The target is Uxt.

Target sequence: MSSKSEQKIVKIEHFVNEKLKKDLKLTIDAGDAIYAEISEYLELQHLLEKFLEMGINGEDGMNTMVDMGCNFYVKARVPNFVKIYVDIGMGFHLEMTHDEALDYIKERTQLLNERAEVFRKKSFEIKAKIKVCLEGLREIQSLDVDERPEFRDVFS

Starting binder sequence: MSKKEEKEELIKEIEEYADIAEIFMELLEKSKGSGNPSIQKILEQAIREMIKDVARALRELIELS

In silico complex, binder last:
Amino acid sequence: MSSKSEQKIVKIEHFVNEKLKKDLKLTIDAGDAIYAEISEYLELQHLLEKFLEMGINGEDGMNTMVDMGCNFYVKARVPNFVKIYVDIGMGFHLEMTHDEALDYIKERTQLLNERAEVFRKKSFEIKAKIKVCLEGLREIQSLDVDERPEFRDVFS
Amino acid sequence: MSKKEEKEELIKEIEEYADIAEIFMELLEKSKGSGNPSIQKILEQAIREMIKDVARALRELIELS
């Protein structure tokens, strides 16, 4: 009788610790990775906006590819940046103007924010499940213990 | 993850959530003898949350088919 109740408690505890808490960690980590990527895009956006504000339109000079993060590269010409190249994978780089890069960043960050919101909602749902399971577990322990009746006044 | 592996994981989820729901349903039945309505509400909510996940996982499994 109490051995069966103890087995049920252990099963719920195991489910919370080995399924729900692990799912929560994975969900939070996935969301955190997305927010880190968004942060990198926002830094790039700020840098590109600064370049546009400064009116950087240099003449030909020494060409070099500068890694700007988020798979963005610029072909730098002293003293100005002329073209922006985005690594889209498989060895391909997409050539962009500054304005095209800013639009790409806005679209990319919008999509990333939508994905982050999905993970944020999922994490709240998992936290709610953990809370409900722990509340139920507490009540199992209350039911399993031969508790003395609390004589509460029934006027309430 | 392959479709086969996704299906196996969903089946495992269904079983886990259903097992937990079953435990809470058994305890809900026991709690009716006590007459404590706050315990019954907690267990009913726990059951409801578990069944919602069974339904979600089942829908996902059907969509993979």
């Amino acid at each position: 009788m109490s051995s069966k109740s103890e087995q049920k408690i252990v099963k719920i505890e195991h489910f919370v610790n080995e399924k729900l808490k692990k799912d929560l960690k994975l969900t939070i980590d996935a969301g955190d990775a997305i927010y880190a990527e968004i942060s990198e895009y926002l830094e790039l956006q700020h840098l590109l906006e600064k370049f546009l504000e400064m009116g950087i339109n240099g003449e030909d000079g020494m060409n070099t590819m500068v890694d700007m993060g988020c798979n963005f590269y610029v072909k730098a010409r002293v003293p100005n940046f002329v073209k922006i190249y985005v690594d889209i994978g498989m060895g391909f780089h997409l050539e962009m103007t500054h304005d095209e890069a800013l639009d790409y960043i806005k679209e990319r960050t919008q999509l990333l924010n939508e994905r982050a919101e999905v993970f944020r909602k999922k994490s709240f749902e998992i936290k709610a499940k953990i809370k409900v399971c722990l509340e139920g577990l507490r009540e199992i322990q209350s039911l399993d213990v031969d508790e003395r009746p609390e004589f509460r006044d029934v006027f309430s | 993850m392959s479709k086969k592996e996704e299906k196996e994981e969903l089946i495992k989820e269904i079983e886990e959530y259903a097992d937990i729901a079953e435990i809470f349903m058994e305890l809900l039945e026991k709690s009716k003898g006590s007459g404590n309505p706050s315990i019954q509400k907690i267990l009913e909510q726990a059951i409801r949350e578990m069944i919602k996940d069974v339904a979600r996982a089942l829908r996902e499994l059907i969509e993979l088919s």

Every structure and effect reported here comes from computational prediction rather than measurement.

## Mutant 1: Y17G, S31N

In the binder's first helix, Tyr17 rests against target Phe15, and Ser31 grazes target Leu143. The paired substitution reduces predicted affinity, so the starting design remains the reference. No reliable pose emerges. Glycine removes a side chain and may loosen the helix, but its effect is not isolated.

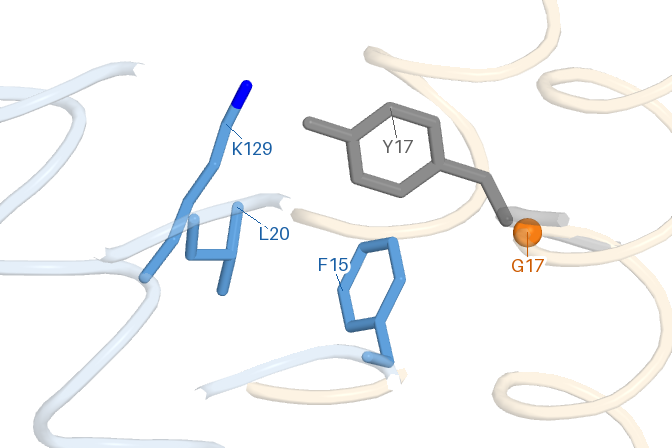
Y17G beside target Phe15, Leu20 and Lys129, with the old side chain gray, the new one orange and target residues blue. Each close-up shows one of several predicted models, with close polar atoms joined by dashes; the text goes by what most predictions agree on, which may be fewer bonds.

## Mutant 2: F24L, K30L

Binder Phe24 contacts target Ile12 and Gly136, while binder Lys30 lies near the like-charged target Lys8. Upon these mutations, the complex is predicted to form less readily. Its arrangement is uncertain, and either leucine could be responsible.

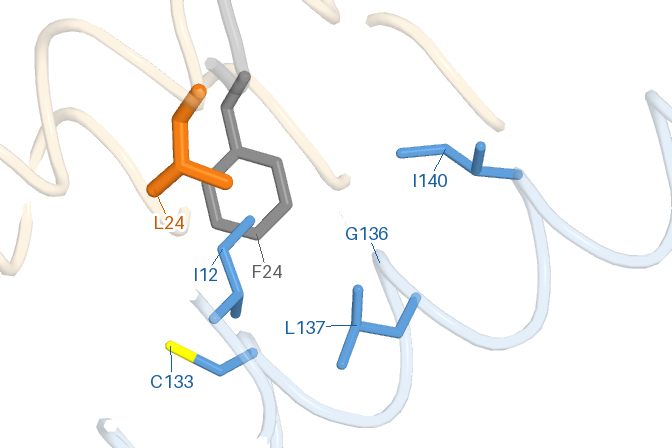
F24L with target Ile12, Cys133, Gly136, Leu137 and Ile140.

## Mutant 3: F24N

Here Phe24 alone changes, replacing the ring that meets target Ile12 and Gly136. F24N amounts to a downgrade in modelled binding. Again there is no dependable pose. A small polar amide probably cannot fill this hydrophobic site, where burying it would cost hydrogen bonds to water.

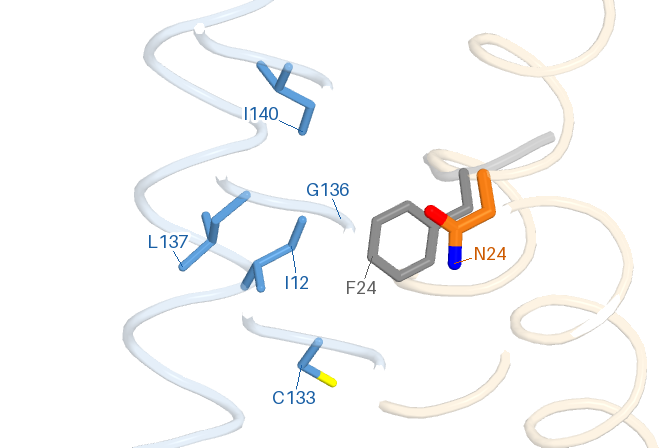
F24N with target Ile12, Cys133, Gly136, Leu137 and Ile140.

## Mutant 4: E13H

Glu13, in the first helix, forms a salt bridge with target Lys19. Carrying E13H, the binder is predicted to match the reference, which is retained. Histidine touches and hydrogen-bonds to Lys19, and binder Tyr17 gains contact with target Lys129, suggesting that the salt bridge is replaceable.

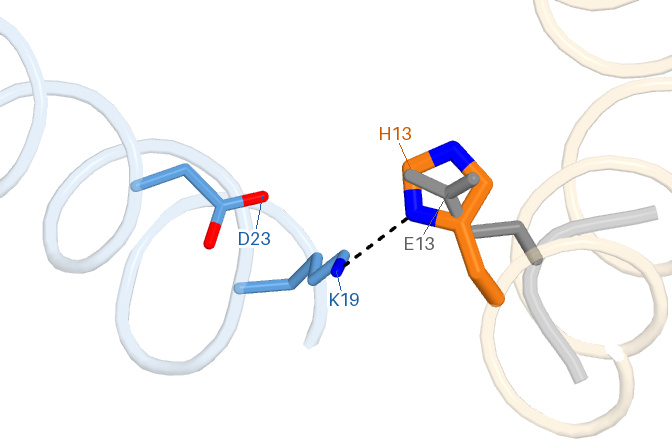
E13H with target Lys19 and Asp23.

## Mutant 5: E16K, A46S, M50L

Binder Glu16 lies against target Phe15; in the second helix, Ala46 brushes target Val132 and Met50 contacts target Cys133. In this model, the mutations leave the binder worse at binding. No pose is trustworthy. Charge reversal near the target's lysines is one possible cause among the three changes.

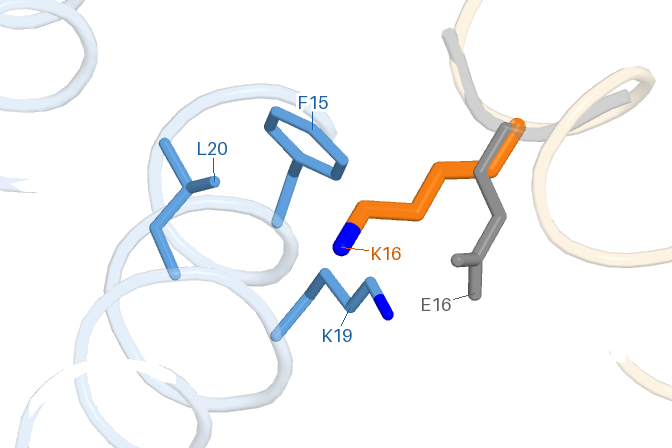
E16K laid onto the earlier pose, with target Phe15, Lys19 and Leu20.

## Mutant 6: I39W

Ile39, in the second helix, touches only target Glu139. What I39W does to predicted binding is strengthen it greatly, and this mutant becomes the reference. Tryptophan covers target Val132, Glu135, Gly136 and Glu139, hydrogen-bonding to the last. Binder Glu16 also gains hydrogen bonds to target His14 and the Phe15 backbone. The broad indole plausibly suits the helix surface left open by glycine's lack of a side chain.

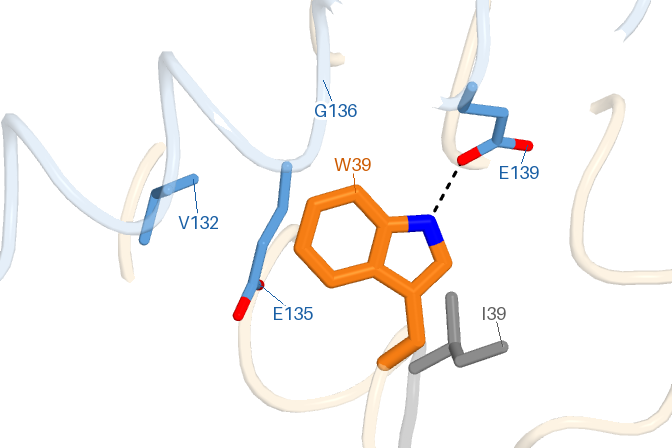
I39W with target Val132, Glu135, Gly136 and Glu139, the old binder laid onto the new pose.

## Mutant 7: L27K, D53E

Binder Leu27 contacts target Gly136 and Glu139, and binder Asp53 pairs with target Lys129. The double substitution sharply reduces predicted affinity. The binder cannot be placed with confidence. Burying a charge at 27 may be costly, although the longer acid at 53 could also contribute.

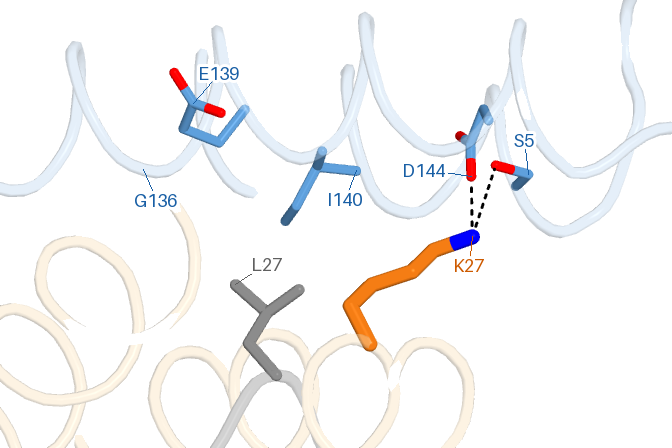
L27K with target Ser5, Gly136, Glu139, Ile140 and Asp144.

## Mutant 8: W39R

Binder Trp39 spans the target surface from Val132 to Glu139. Upon W39R, the modelled complex forms less readily. Arginine makes a salt bridge with target Glu139 and touches Leu143, but the binder shifts and its Glu16 loses both hydrogen bonds. An exposed ion pair apparently does not replace the indole's coverage.

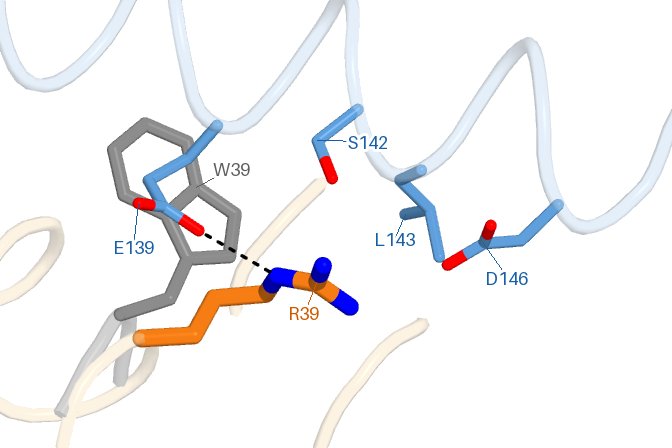
W39R with target Glu139, Ser142, Leu143 and Asp146, the old binder laid onto the new pose.

## Mutant 9: K30L

In the current reference, binder Lys30 leans on target Leu143. K30L represents a large downgrade in predicted binding. Leucine instead meets target Ser5, Lys8 and Ile140 in an altered pose, which costs the binder its Glu13 salt bridge and Glu16 hydrogen bonds. The branched side chain may favor a position that serves the rest of the interface poorly.

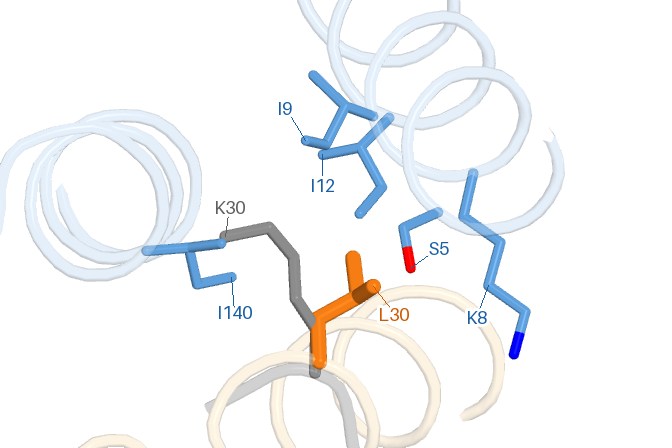
K30L with target Ser5, Lys8, Ile9, Ile12 and Ile140, the old binder laid onto the new pose.

## Mutant 10: E13L, L27M, I42L

Binder Glu13 pairs with target Lys19, Leu27 touches target Gly136 and Glu139, and Ile42 touches target Val132. With these mutations, the predicted interaction roughly matches that of the reference, which stays. Met27 contacts target Val132 and Gly136, and Leu42 extends to target Ala128 and Lys131. These contacts may offset the loss of the salt bridge and of the hydrogen bond from binder Trp39.

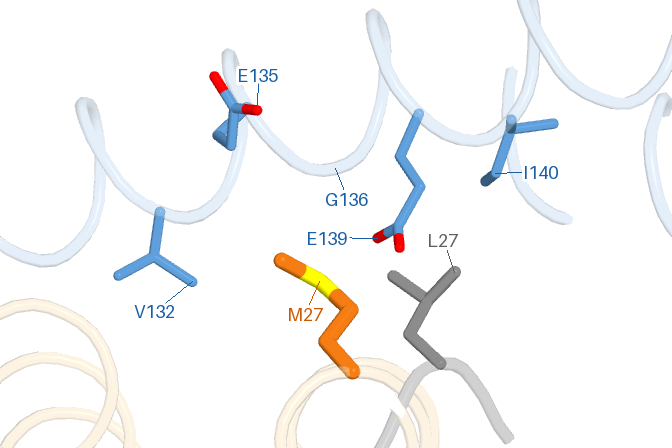
L27M with target Val132, Glu135, Gly136, Glu139 and Ile140.

## Mutant 11: Y17E

The ring of binder Tyr17 sits against target Phe15. In this model, Y17E leaves the binder no better or worse at binding, and is not retained. Glutamate keeps the contact, presumably through its methylene groups, so a ring seems unnecessary here.

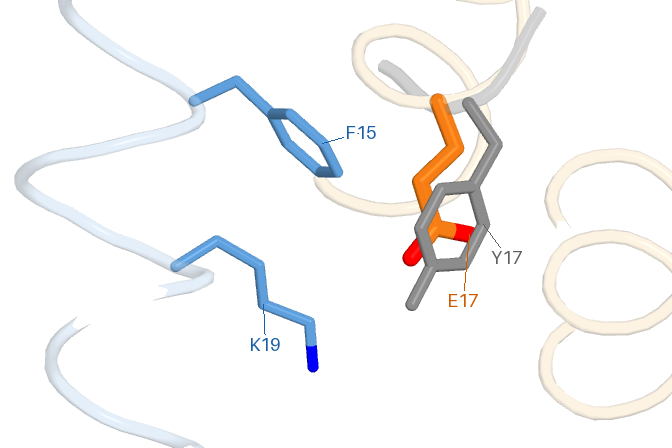
Y17E with target Phe15 and Lys19.

## Mutant 12: K30M

This mutation again replaces binder Lys30, beside target Leu143. K30M leaves predicted binding essentially as it is, and the reference stands. Methionine preserves the contact. Being unbranched like lysine, it suggests that shape, more than lost charge, explains the result with leucine.

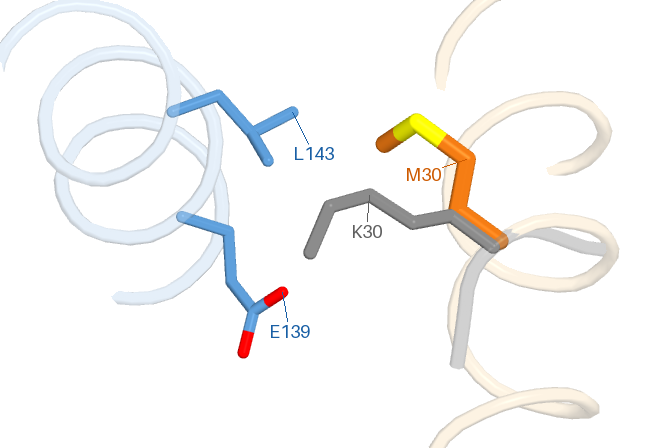
K30M with target Glu139 and Leu143.

## Mutant 13: K30L, W39A

Binder Lys30 touches target Leu143, while Trp39 covers the patch around target Gly136. Together, the substitutions greatly reduce predicted affinity. The pose moves, leaving Ala39 with only target Glu139 and Leu30 skimming target Met1. Because K30L alone is already very damaging, alanine's share is unknown.

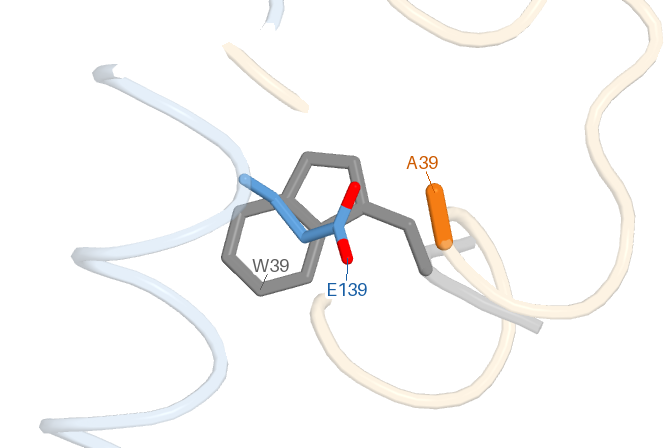
W39A with target Glu139, the old binder laid onto the new pose.

## Mutant 14: E13D, Q45L

Binder Glu13 pairs with target Lys19, whereas Gln45, in the second helix, has no persistent target partner. Upon these mutations, the complex is predicted to form more readily, and both enter the reference. Aspartate keeps the salt bridge, Leu45 makes no lasting contact, and binder Met50 reaches target Lys129. These small differences do not clearly explain the gain.

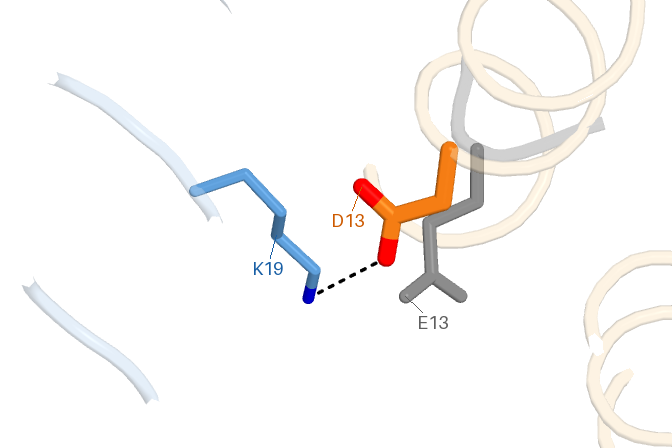
E13D with target Lys19.

## Mutant 15: E16D, K30F, D53N

Binder Glu16 hydrogen-bonds to target His14 and the Phe15 backbone, Lys30 now lies near target Lys8, and Asp53 pairs with target Lys129. The combination is a downgrade to computed binding. Phe30 meets target Leu143, but Asp16 and Asn53 only graze their partners. Shortening one acid and neutralizing another may be the cause, even though binder Glu49 takes over the bridge to Lys129.

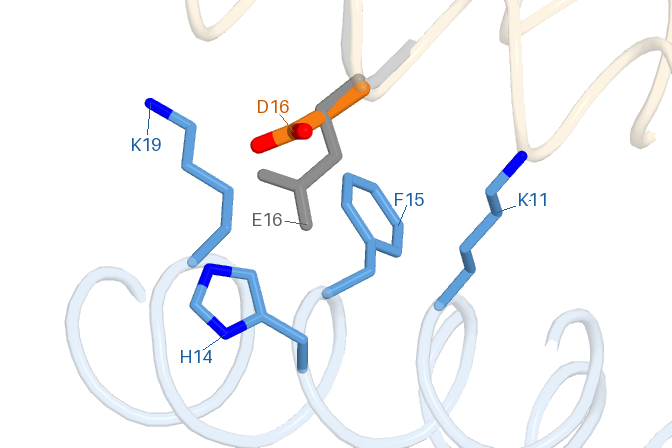
E16D with target Lys11, His14, Phe15 and Lys19.

## Mutant 16: N36H, W39L

Asn36, in the binder's loop, has no stable target contact, while Trp39 covers target Val132, Glu135 and Gly136 and hydrogen-bonds to Glu139. Carrying both mutations, the binder has a far weaker predicted interaction than the reference. In a displaced pose, both new residues touch target Leu143, and Leu39 also meets Glu139. The indole's coverage may go unreplaced, but histidine's effect cannot be separated.

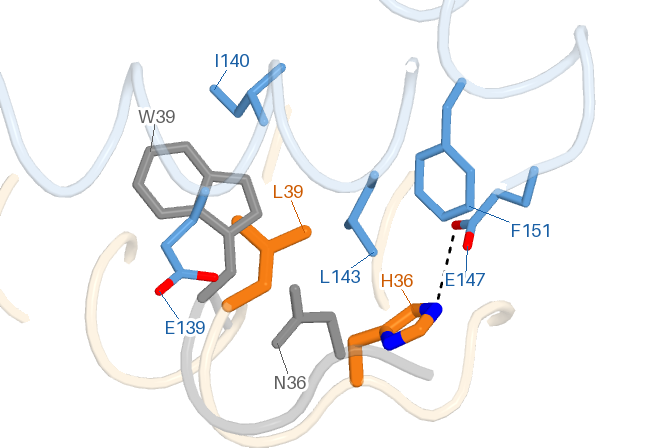
W39L and N36H with target Glu139, Ile140, Leu143, Glu147 and Phe151, the old binder laid onto the new pose.

## Mutant 17: L27F, W39L, E49V

Binder Leu27 contacts target Gly136 and Glu139, Trp39 covers the adjoining surface, and Glu49 brushes target Lys129. In this model, the mutations leave the binder better at binding, and it becomes the reference. The pose shifts: Phe27 meets target Ser5 and Ile140, Leu39 meets target Glu139 and Leu143, and Val49 lies along Lys129. Binder Phe24 gains target Ile12 and Gly136, although Glu16 loses its hydrogen bonds. Phenylalanines at 24 and 27 may together supply the coverage that tryptophan provided, but no mutation is isolated.

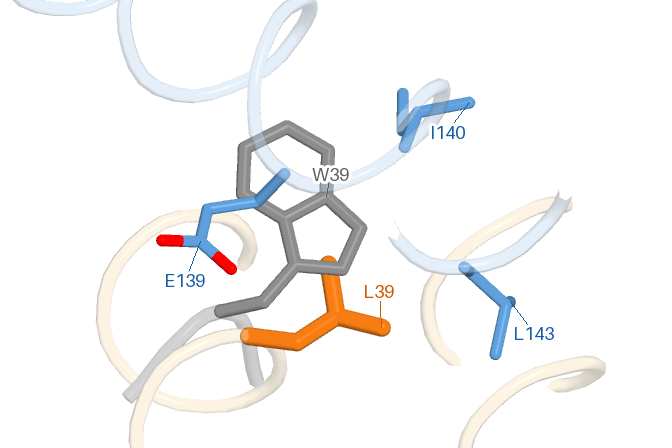
W39L with target Glu139, Ile140 and Leu143, the old binder laid onto the new pose.

## What the predictions favor

Mutant 17 is the best design overall, with a confidently modelled interface and far stronger predicted binding than the start. It carries E13D, L27F, I39L, Q45L and E49V.

Its sequence: MSKKEEKEELIKDIEEYADIAEIFMEFLEKSKGSGNPSLQKILELAIRVMIKDVARALRELIELS

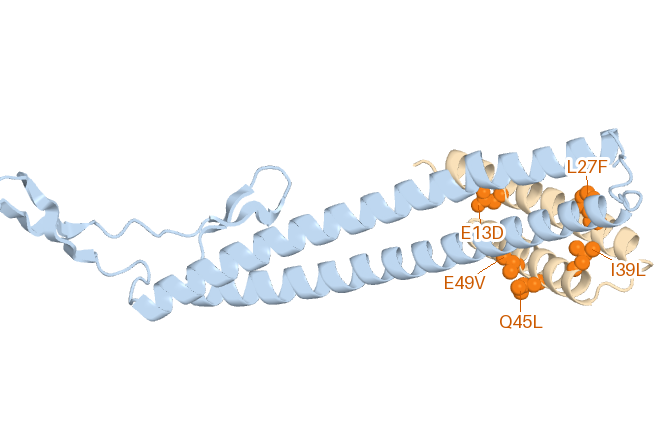
The final complex, with the target pale blue, the binder pale orange and side chains that differ from the start as orange spheres.

The predictions favor hydrophobic coverage of target Ile12, Phe15, Val132, Cys133, Gly136 and Ile140. Binder Phe24 is central, supported by Ile20, Ile23, Ile42 and Met50. A further aromatic residue appears useful: either Trp39, or Phe27 accompanied by Leu39 and Val49. Around this core, binder acids at 13, 19, 26 and 53 pair with target Lys19, Lys11, Lys8 and Lys129, respectively, although the first pair seems dispensable. Position 17 accepts tyrosine or glutamate, and position 30 an unbranched lysine or methionine.

The clearest changes to avoid are asparagine at 24, leucine at 30 and arginine in place of Trp39. Glycine at 17, leucine at 24, lysine at 27, alanine at 39 and replacements of Glu16 or Asp53 also warrant caution, though they appear only in combinations that weaken predicted binding.